A helix that lies against this site has to cope with mixed chemistry: hydrophobic side chains, exposed backbone and charges of both signs, all close together. The target was an RsmD family RNA methyltransferase, and the binder was a 65-residue minibinder that met it with its second helix. All structures and binding changes described here were predicted by computation, not observed.

Target sequence: MRIIAGAFGGRMLQSPHNNITHPMSEKMRGALFNALGDVTGLSFFDPFAGTGACSLEAISRGAAHATLVEANTDSFKTILVNAKDLGVLDKLTVKRGNCAGWSGNNKSVLFDIAIADPPYKPKDIDIALAFRMARHVRQGGIFVLSAPPAQAETVALRAKQNPQISLLSHKTHGDGSLYFYRQNRTAVL

Starting binder: SEALRRADEADALEIKETRARLEALYKAAGLSEGESERRIKEVLRELRQDQIEGKLHRQDAEAAQ

Predicted structure:
Amino acid sequence: MRIIAGAFGGRMLQSPHNNITHPMSEKMRGALFNALGDVTGLSFFDPFAGTGACSLEAISRGAAHATLVEANTDSFKTILVNAKDLGVLDKLTVKRGNCAGWSGNNKSVLFDIAIADPPYKPKDIDIALAFRMARHVRQGGIFVLSAPPAQAETVALRAKQNPQISLLSHKTHGDGSLYFYRQNRTAVL
Amino acid sequence: SEALRRADEADALEIKETRARLEALYKAAGLSEGESERRIKEVLRELRQDQIEGKLHRQDAEAAQ
């Protein structure tokens, strides 16, 4: 798996030797960051981090910081290896664990952009959990959901259950869809 | 497309011009370089969020043509 652009463009990332983690494809990561454009200075949240490819891409493109949560131990260790190889550990917070647990222990933590890429072939509960991570997006920030096109109805229903976010764009690229939401939470001073 | 590239260039110029105006403003107000940079980063963070939104809309509009 490869970083596409920015300071580390063309660099190869190590992958874990298990079949549990299905990272976002290079094509989908390219589409995601081309859609976002300039992310310089922004903070990222990656609650289903996998191998860290999305967060490392963000850092390569100038993001200030990324927080990654990954439940799989081999994938978590792979994130650390890749971050060390790139010399960017000081720009990351990497937590091994379940994002629901992390979220419950970090209720007031906010980011500019969250990228939720729940497990391969997500069930309805996985999509619901992904939408809950939008609570960690700052007022006016962007929540991004990655999901299979076949799940579009489930995504629409779960989005309605989260009335503080509003859809900005829905893009489909092959086997994957990207949904971009603005967080419109009530002002918290 | 060329239109999207032009819009990206305009967004980048807006960042540069905004930074320059804020640097001049905060220097005139007597802020330290550290405090100035902190405030500039906050304003530019919000501007980038607005630019991302605009970029998504332009991409959707172009794809519809």

On the target, the site ran from the helical residues N34, A35 and L36, past loops carrying D38, L42, D112 and R138, to strands bearing I142, L168, S169, K171, F180 and R182. In each round, a script introduced mutations into the parent, the best design up to that point.

## Round 1: H57Y

The binder's H57 had no consistent contact with the target. Replacing it with tyrosine gave a variant that scored far below the parent, and the model could not place it reliably on the target. The contacts did not explain this result, but it showed that a position without a partner is not necessarily free to change.

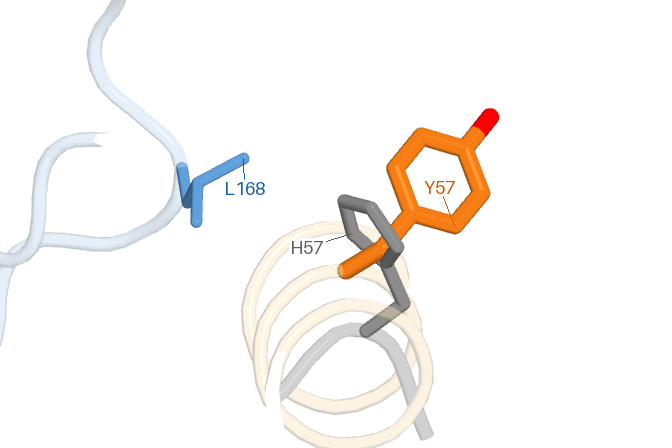
H57Y is shown near the target's L168, with the old side chain in gray, the new one in orange and target residues in blue. The close-ups each come from a single predicted structure, whose polar contacts are dashed; the text goes by what most predictions agree on, which may be fewer bonds.

## Round 2: I52F

I52F put an aromatic ring in place of an isoleucine that rested against the target's L36 and I142. The variant scored far below the parent and had no dependable binding pose. Both side chains are hydrophobic, so the likely difficulty was shape: a broad, rigid ring may not have fitted the space that isoleucine filled.

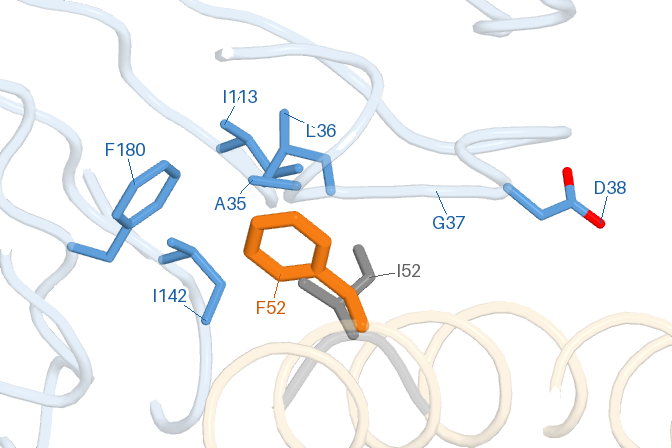
I52F is overlaid on the parent's pose, among the target's L36, I113, I142 and F180.

## Round 3: D60N

The binder's D60 formed a hydrogen bond with the target's S169 and a salt bridge with its K171. Asparagine at this position scored far below the parent, with no clear placement on the target. Since the mutation kept nearly the same shape while removing the charge, the attraction to K171 was probably important.

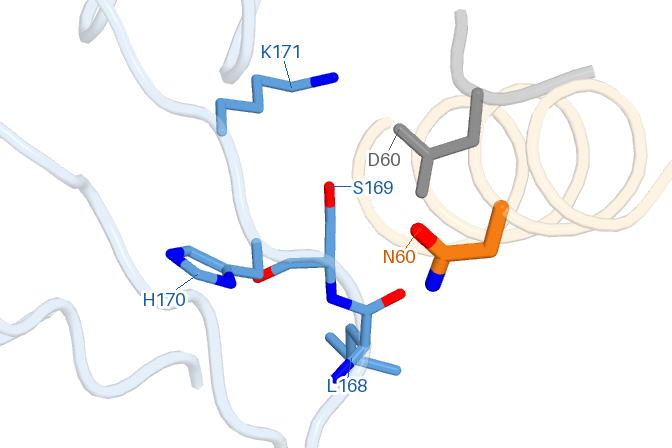
D60N is overlaid on the parent's pose, beside the target's S169 and K171.

## Round 4: I52L/E53Y

This pair altered I52, which touched the target's L36 and I142, and E53, which lay against the target's L168 and made a salt bridge with its R182. The double mutant scored far below the parent, and its position on the target was uncertain. Leucine branches differently from isoleucine, and tyrosine is bulky and uncharged. Either could have disturbed the fit.

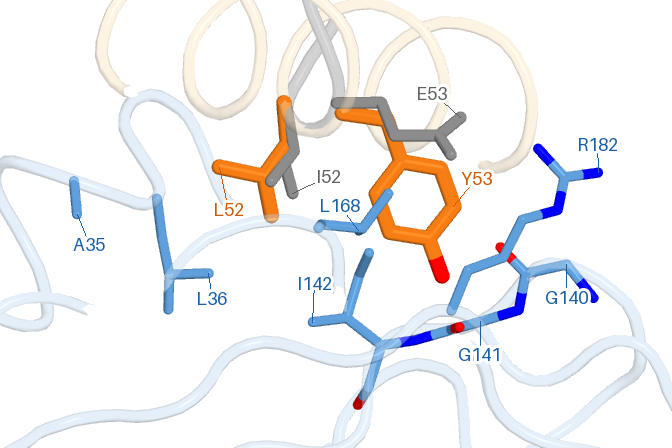
I52L/E53Y is overlaid on the parent's pose, with the target's L36, I142, L168 and R182.

## Round 5: R45I/K55R

The binder's R45 touched the target's L42, D112 and R138, forming a salt bridge with D112 while sitting near the like charge of R138. The binder's K55 lay along the target's A35, L36 and G37. With R45I/K55R, the design scored above the parent and replaced it.

I45 touched only L42. R55 stayed against G37 and hydrogen-bonded to the backbone of the target's N34 and A35, while the binder's R48 settled against the target's D38. Arginine's guanidinium group is well suited to the free carbonyls at a helix end, so the new bonds offered one explanation. Relief of the repulsion from R138 offered another, and this round could not separate them.

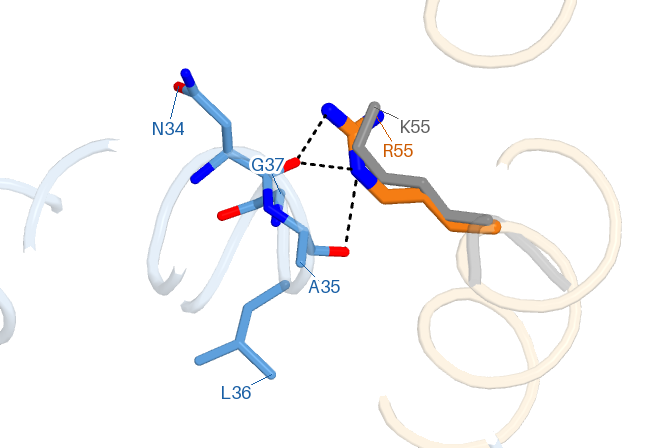
K55R is shown beside the target's N34, A35, L36 and G37.

## Round 6: E53Q/L56M

E53Q neutralized the partner of the target's R182, and L56M changed a leucine nestled among the target's A35, L168, S169 and F180. Together they scored far below the parent.

Q53 hydrogen-bonded to the target's R182 and G140 backbone, and touched its I142 and L168. M56 kept the leucine's neighbors and also reached the target's L36. A wider set of contacts was therefore no guarantee of a better design. The lost salt bridge or the more flexible methionine might have been responsible.

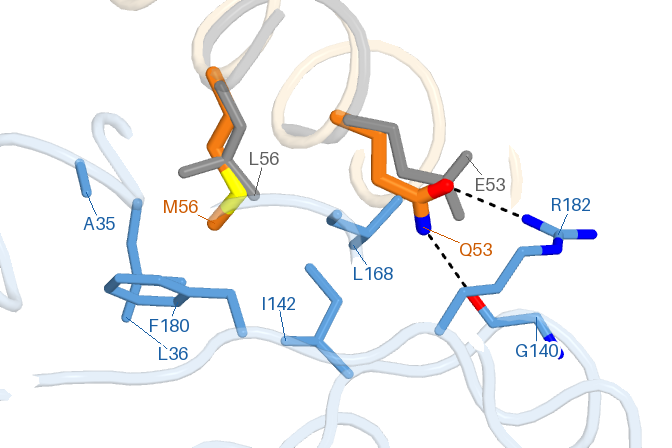
E53Q/L56M is shown with the target's A35, L36, G140, I142, L168, F180 and R182.

## Round 7: E53K

E53K reversed the charge of the glutamate that lay against the target's L168 and paired with its R182. The variant scored about level with the parent, which was retained.

Despite the nearby positive charge, K53 rested against the target's I142, L168 and R182 and hydrogen-bonded to its G140 backbone. The binder's D60 also drew against the target's S169. These contacts may have compensated for the salt bridge, which was evidently dispensable here. That cast some suspicion on L56M in round 6, although neither mutation there had been isolated.

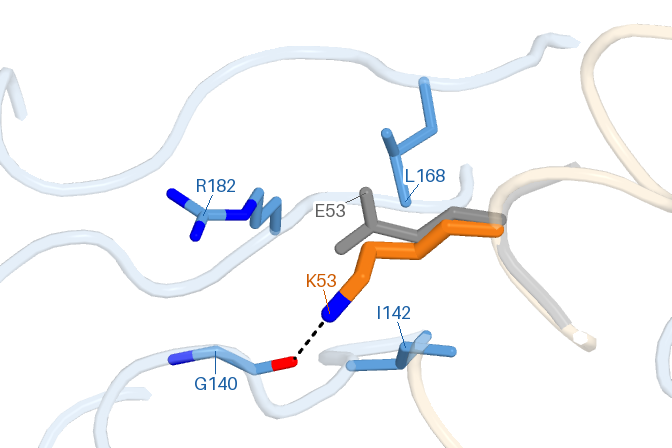
E53K is shown among the target's G140, I142, L168 and R182.

## Round 8: E53R/L56Y

Larger side chains replaced both E53, next to the target's L168 and R182, and L56, next to its A35, L168, S169 and F180. The result scored far below the parent, and no trustworthy pose emerged. Lysine had been tolerated at position 53, so positive charge alone was an unlikely cause. Crowding by the tyrosine, the arginine or both was more plausible.

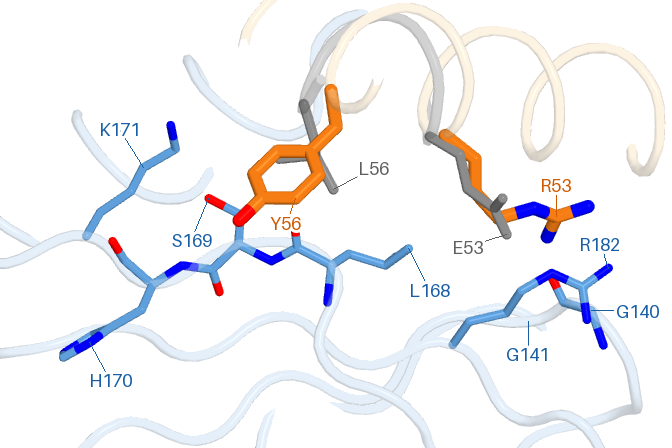
E53R/L56Y is overlaid on the parent's pose, near the target's G140, L168, S169, K171 and R182.

## Round 9: Q59E

In the parent, Q59 made a hydrogen bond to the backbone of the target's N34. Changing it to glutamate gave a design that scored far below the parent and could not be docked with confidence. The target's nearby K171 might have welcomed an acid, but a carboxylate cannot donate a hydrogen bond to a backbone carbonyl. Losing the amide donor was a likely cause.

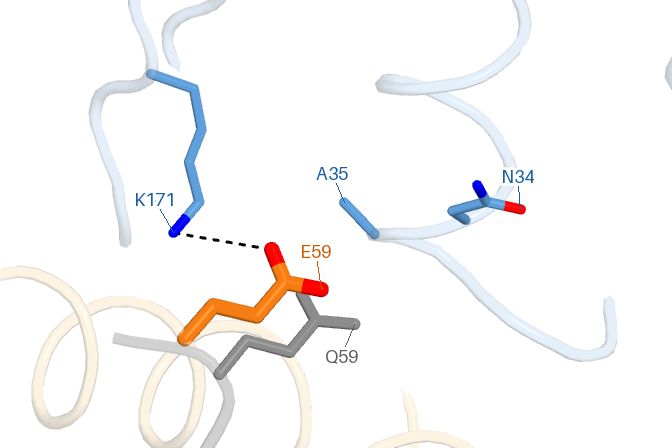
Q59E is shown with the target's N34, A35 and K171.

## Round 10: R48H/D60Y

The binder's R48 lay against the target's D38 and L42 and formed a salt bridge with D38, while D60 engaged the target's S169 and K171. R48H/D60Y scored far below the parent, leaving the binding mode unresolved. Histidine is short and mostly neutral, and tyrosine is uncharged, so both ion pairs were probably lost. The result agreed with round 3 but could not establish the separate importance of R48.

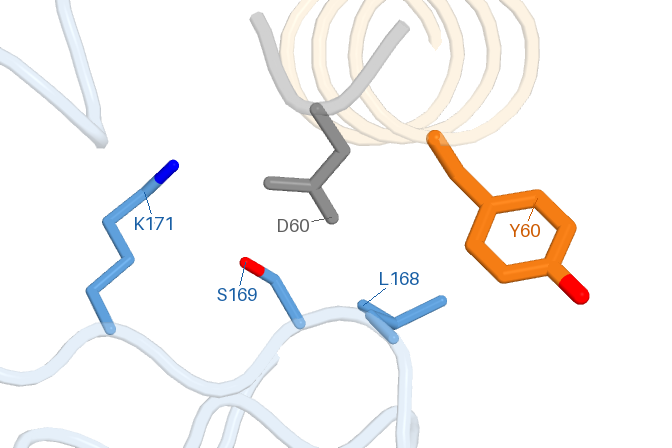
D60Y is overlaid on the parent's pose, beside the target's L168, S169 and K171.

## Round 11: Q49V

Q49 had hydrogen-bonded to the backbone of the target's D112 in the starting design, but in the parent it only grazed the target's R138, G140 and G141. The valine variant scored above the parent and was carried forward.

V49 sat against the target's L42 and I142, and the binder's E53 gained contact with I142 as well. The likely benefit was that a loosely engaged polar side chain gave way to one that covered hydrophobic surface beside the binder's I52.

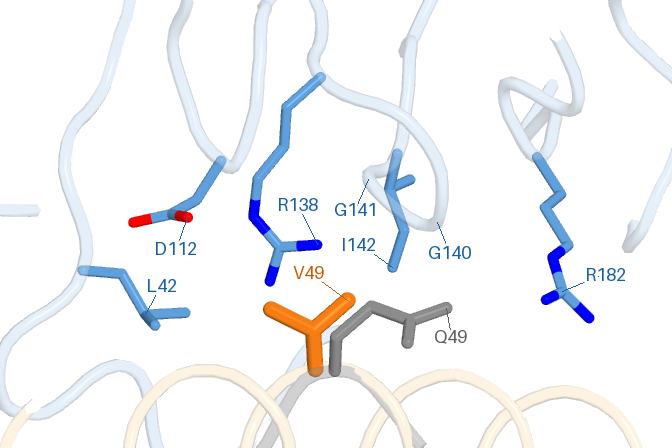
Q49V is shown with the target's L42, D112, R138, G140, G141 and I142.

## Round 12: R55Q/Q59I

These mutations replaced R55, which touched the target's G37 and bonded to its N34 and A35 backbone, and Q59, which at this stage bonded to the target's N34 backbone and K171. The variant scored far below the parent.

Q55 kept only the bond to N34, and I59 merely leaned on A35. Elsewhere, the binder's R48 shifted from the target's D38 and L42 toward its T40, and the binder's D50 gained a salt bridge with the target's R182. Thinning the hydrogen bonding at the target's helix end probably outweighed the gains, though the cost could not be assigned to either mutation.

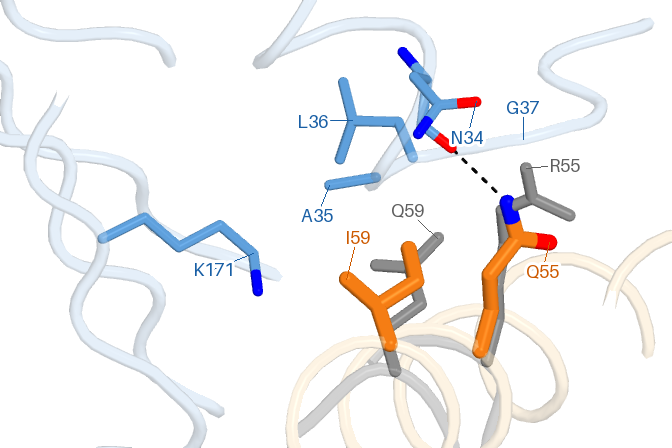
R55Q/Q59I is shown near the target's N34, A35, G37 and K171.

## Round 13: V49Y

V49Y placed a much larger residue where valine touched the target's L42 and I142. It scored roughly even with the parent, and valine stayed.

Y49 lay against the target's D112, G140 and G141 and hydrogen-bonded to D112 and R138. The binder's R48 gained a bond to the target's D38 backbone, and D50 paired with the target's R182, but E53 no longer packed against I142 or R182. Tyrosine seemed to exchange one useful set of contacts for another, suggesting that this position had room for different solutions.

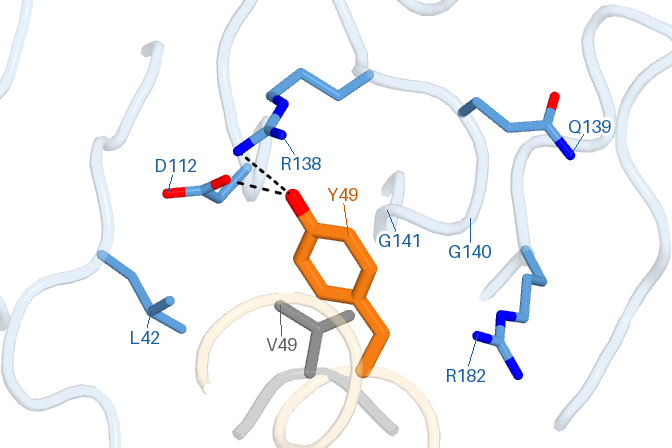
V49Y is shown with the target's L42, D112, R138, G140 and G141.

## Round 14: I52L/Q59T

I52L again altered the contact with the target's L36 and I142, while Q59T shortened the residue that reached the target's N34 backbone and K171. The pair scored far below the parent, and the model found no convincing pose. Threonine may have been too short to make those bonds, or leucine may have fitted poorly. Because I52L was never tested alone, its own effect remained unknown.

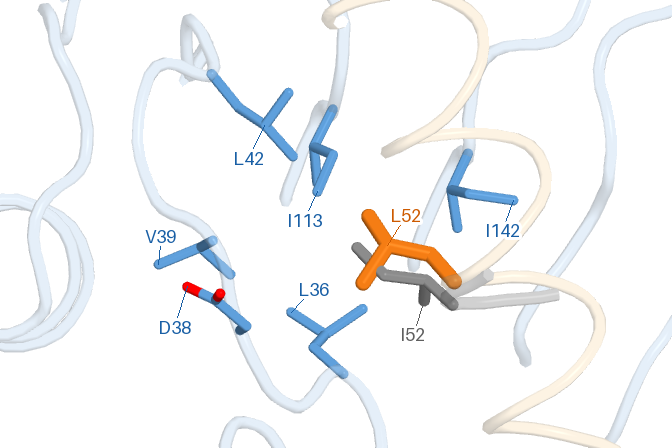
I52L is shown among the target's L36, V39, L42, I113 and I142.

## Round 15: I45R

The binder's I45 touched only the target's L42, and I45R restored the starting residue. This design scored above the parent and took its place.

R45 kept the contact with L42 and recovered the salt bridge with the target's D112, apparently a greater benefit than the cost of approaching the target's R138. In hindsight, K55R had probably driven the gain in round 5, although position 49 had changed in between.

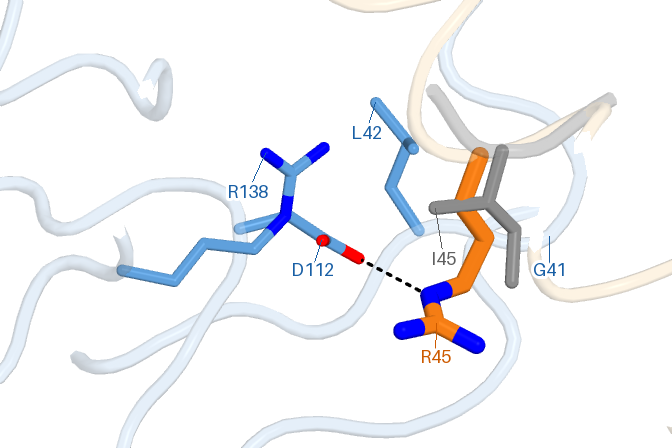
I45R is shown beside the target's L42, D112 and R138.

## Round 16: R55Y

R55Y substituted tyrosine for the arginine that lay on the target's G37 and bonded to its N34 and A35 backbone. The variant scored far below the parent.

Y55 rested against A35 and G37 but made no backbone hydrogen bonds, and the binder's Q59 moved its own bond from N34 to A35. Covering this surface was apparently not enough. Like the results with lysine and glutamine, this pointed to the value of arginine's reach and multiple donors.

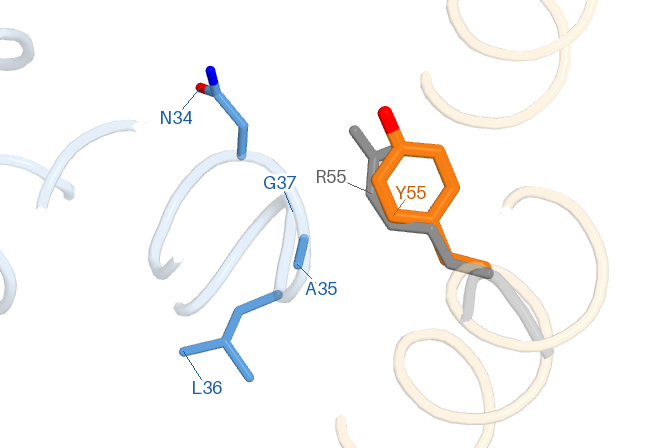
R55Y is shown with the target's N34, A35, L36 and G37.

## What the predictions favored

The best design was the one from round 15. It differed from the start only by Q49V/K55R, scored far above it and had a confidently predicted interface.

Final binder: SEALRRADEADALEIKETRARLEALYKAAGLSEGESERRIKEVLRELRVDQIEGRLHRQDAEAAQ

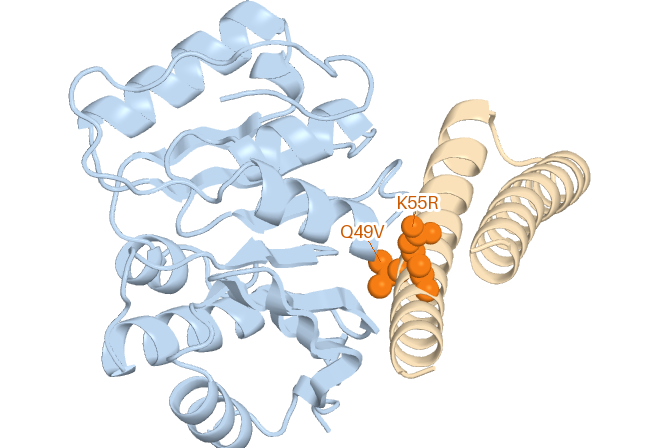
The final complex is shown with the target in pale blue, the binder in pale orange and the side chains that differ from the start as orange spheres.

The predictions favored a compact hydrophobic center. The binder's V49 covered the target's L42, G141 and I142, I52 met L36 and I142, and L56 sat among A35, L168, S169 and F180. Position 49 also accepted tyrosine, whereas phenylalanine at 52 scored poorly. So did every other variant altering 52 or 56, though these all carried a second mutation.

Around that center, the model preferred specific polar partners. Long hydrogen-bond donors, R55 and Q59 on the binder, suited the target's backbone at N34 and A35. The binder's D60 supplied an acid for the target's K171, and its R45 and R48 supplied positive charges for the target's D112 and D38, with the evidence for R48 less direct. Position 53 accepted either glutamate or lysine beside the target's L168 and R182.

For predicted binding, the changes to avoid were aromatic bulk at binder positions 52, 55 and 57, an acid at 59, and loss of the negative charge at 60.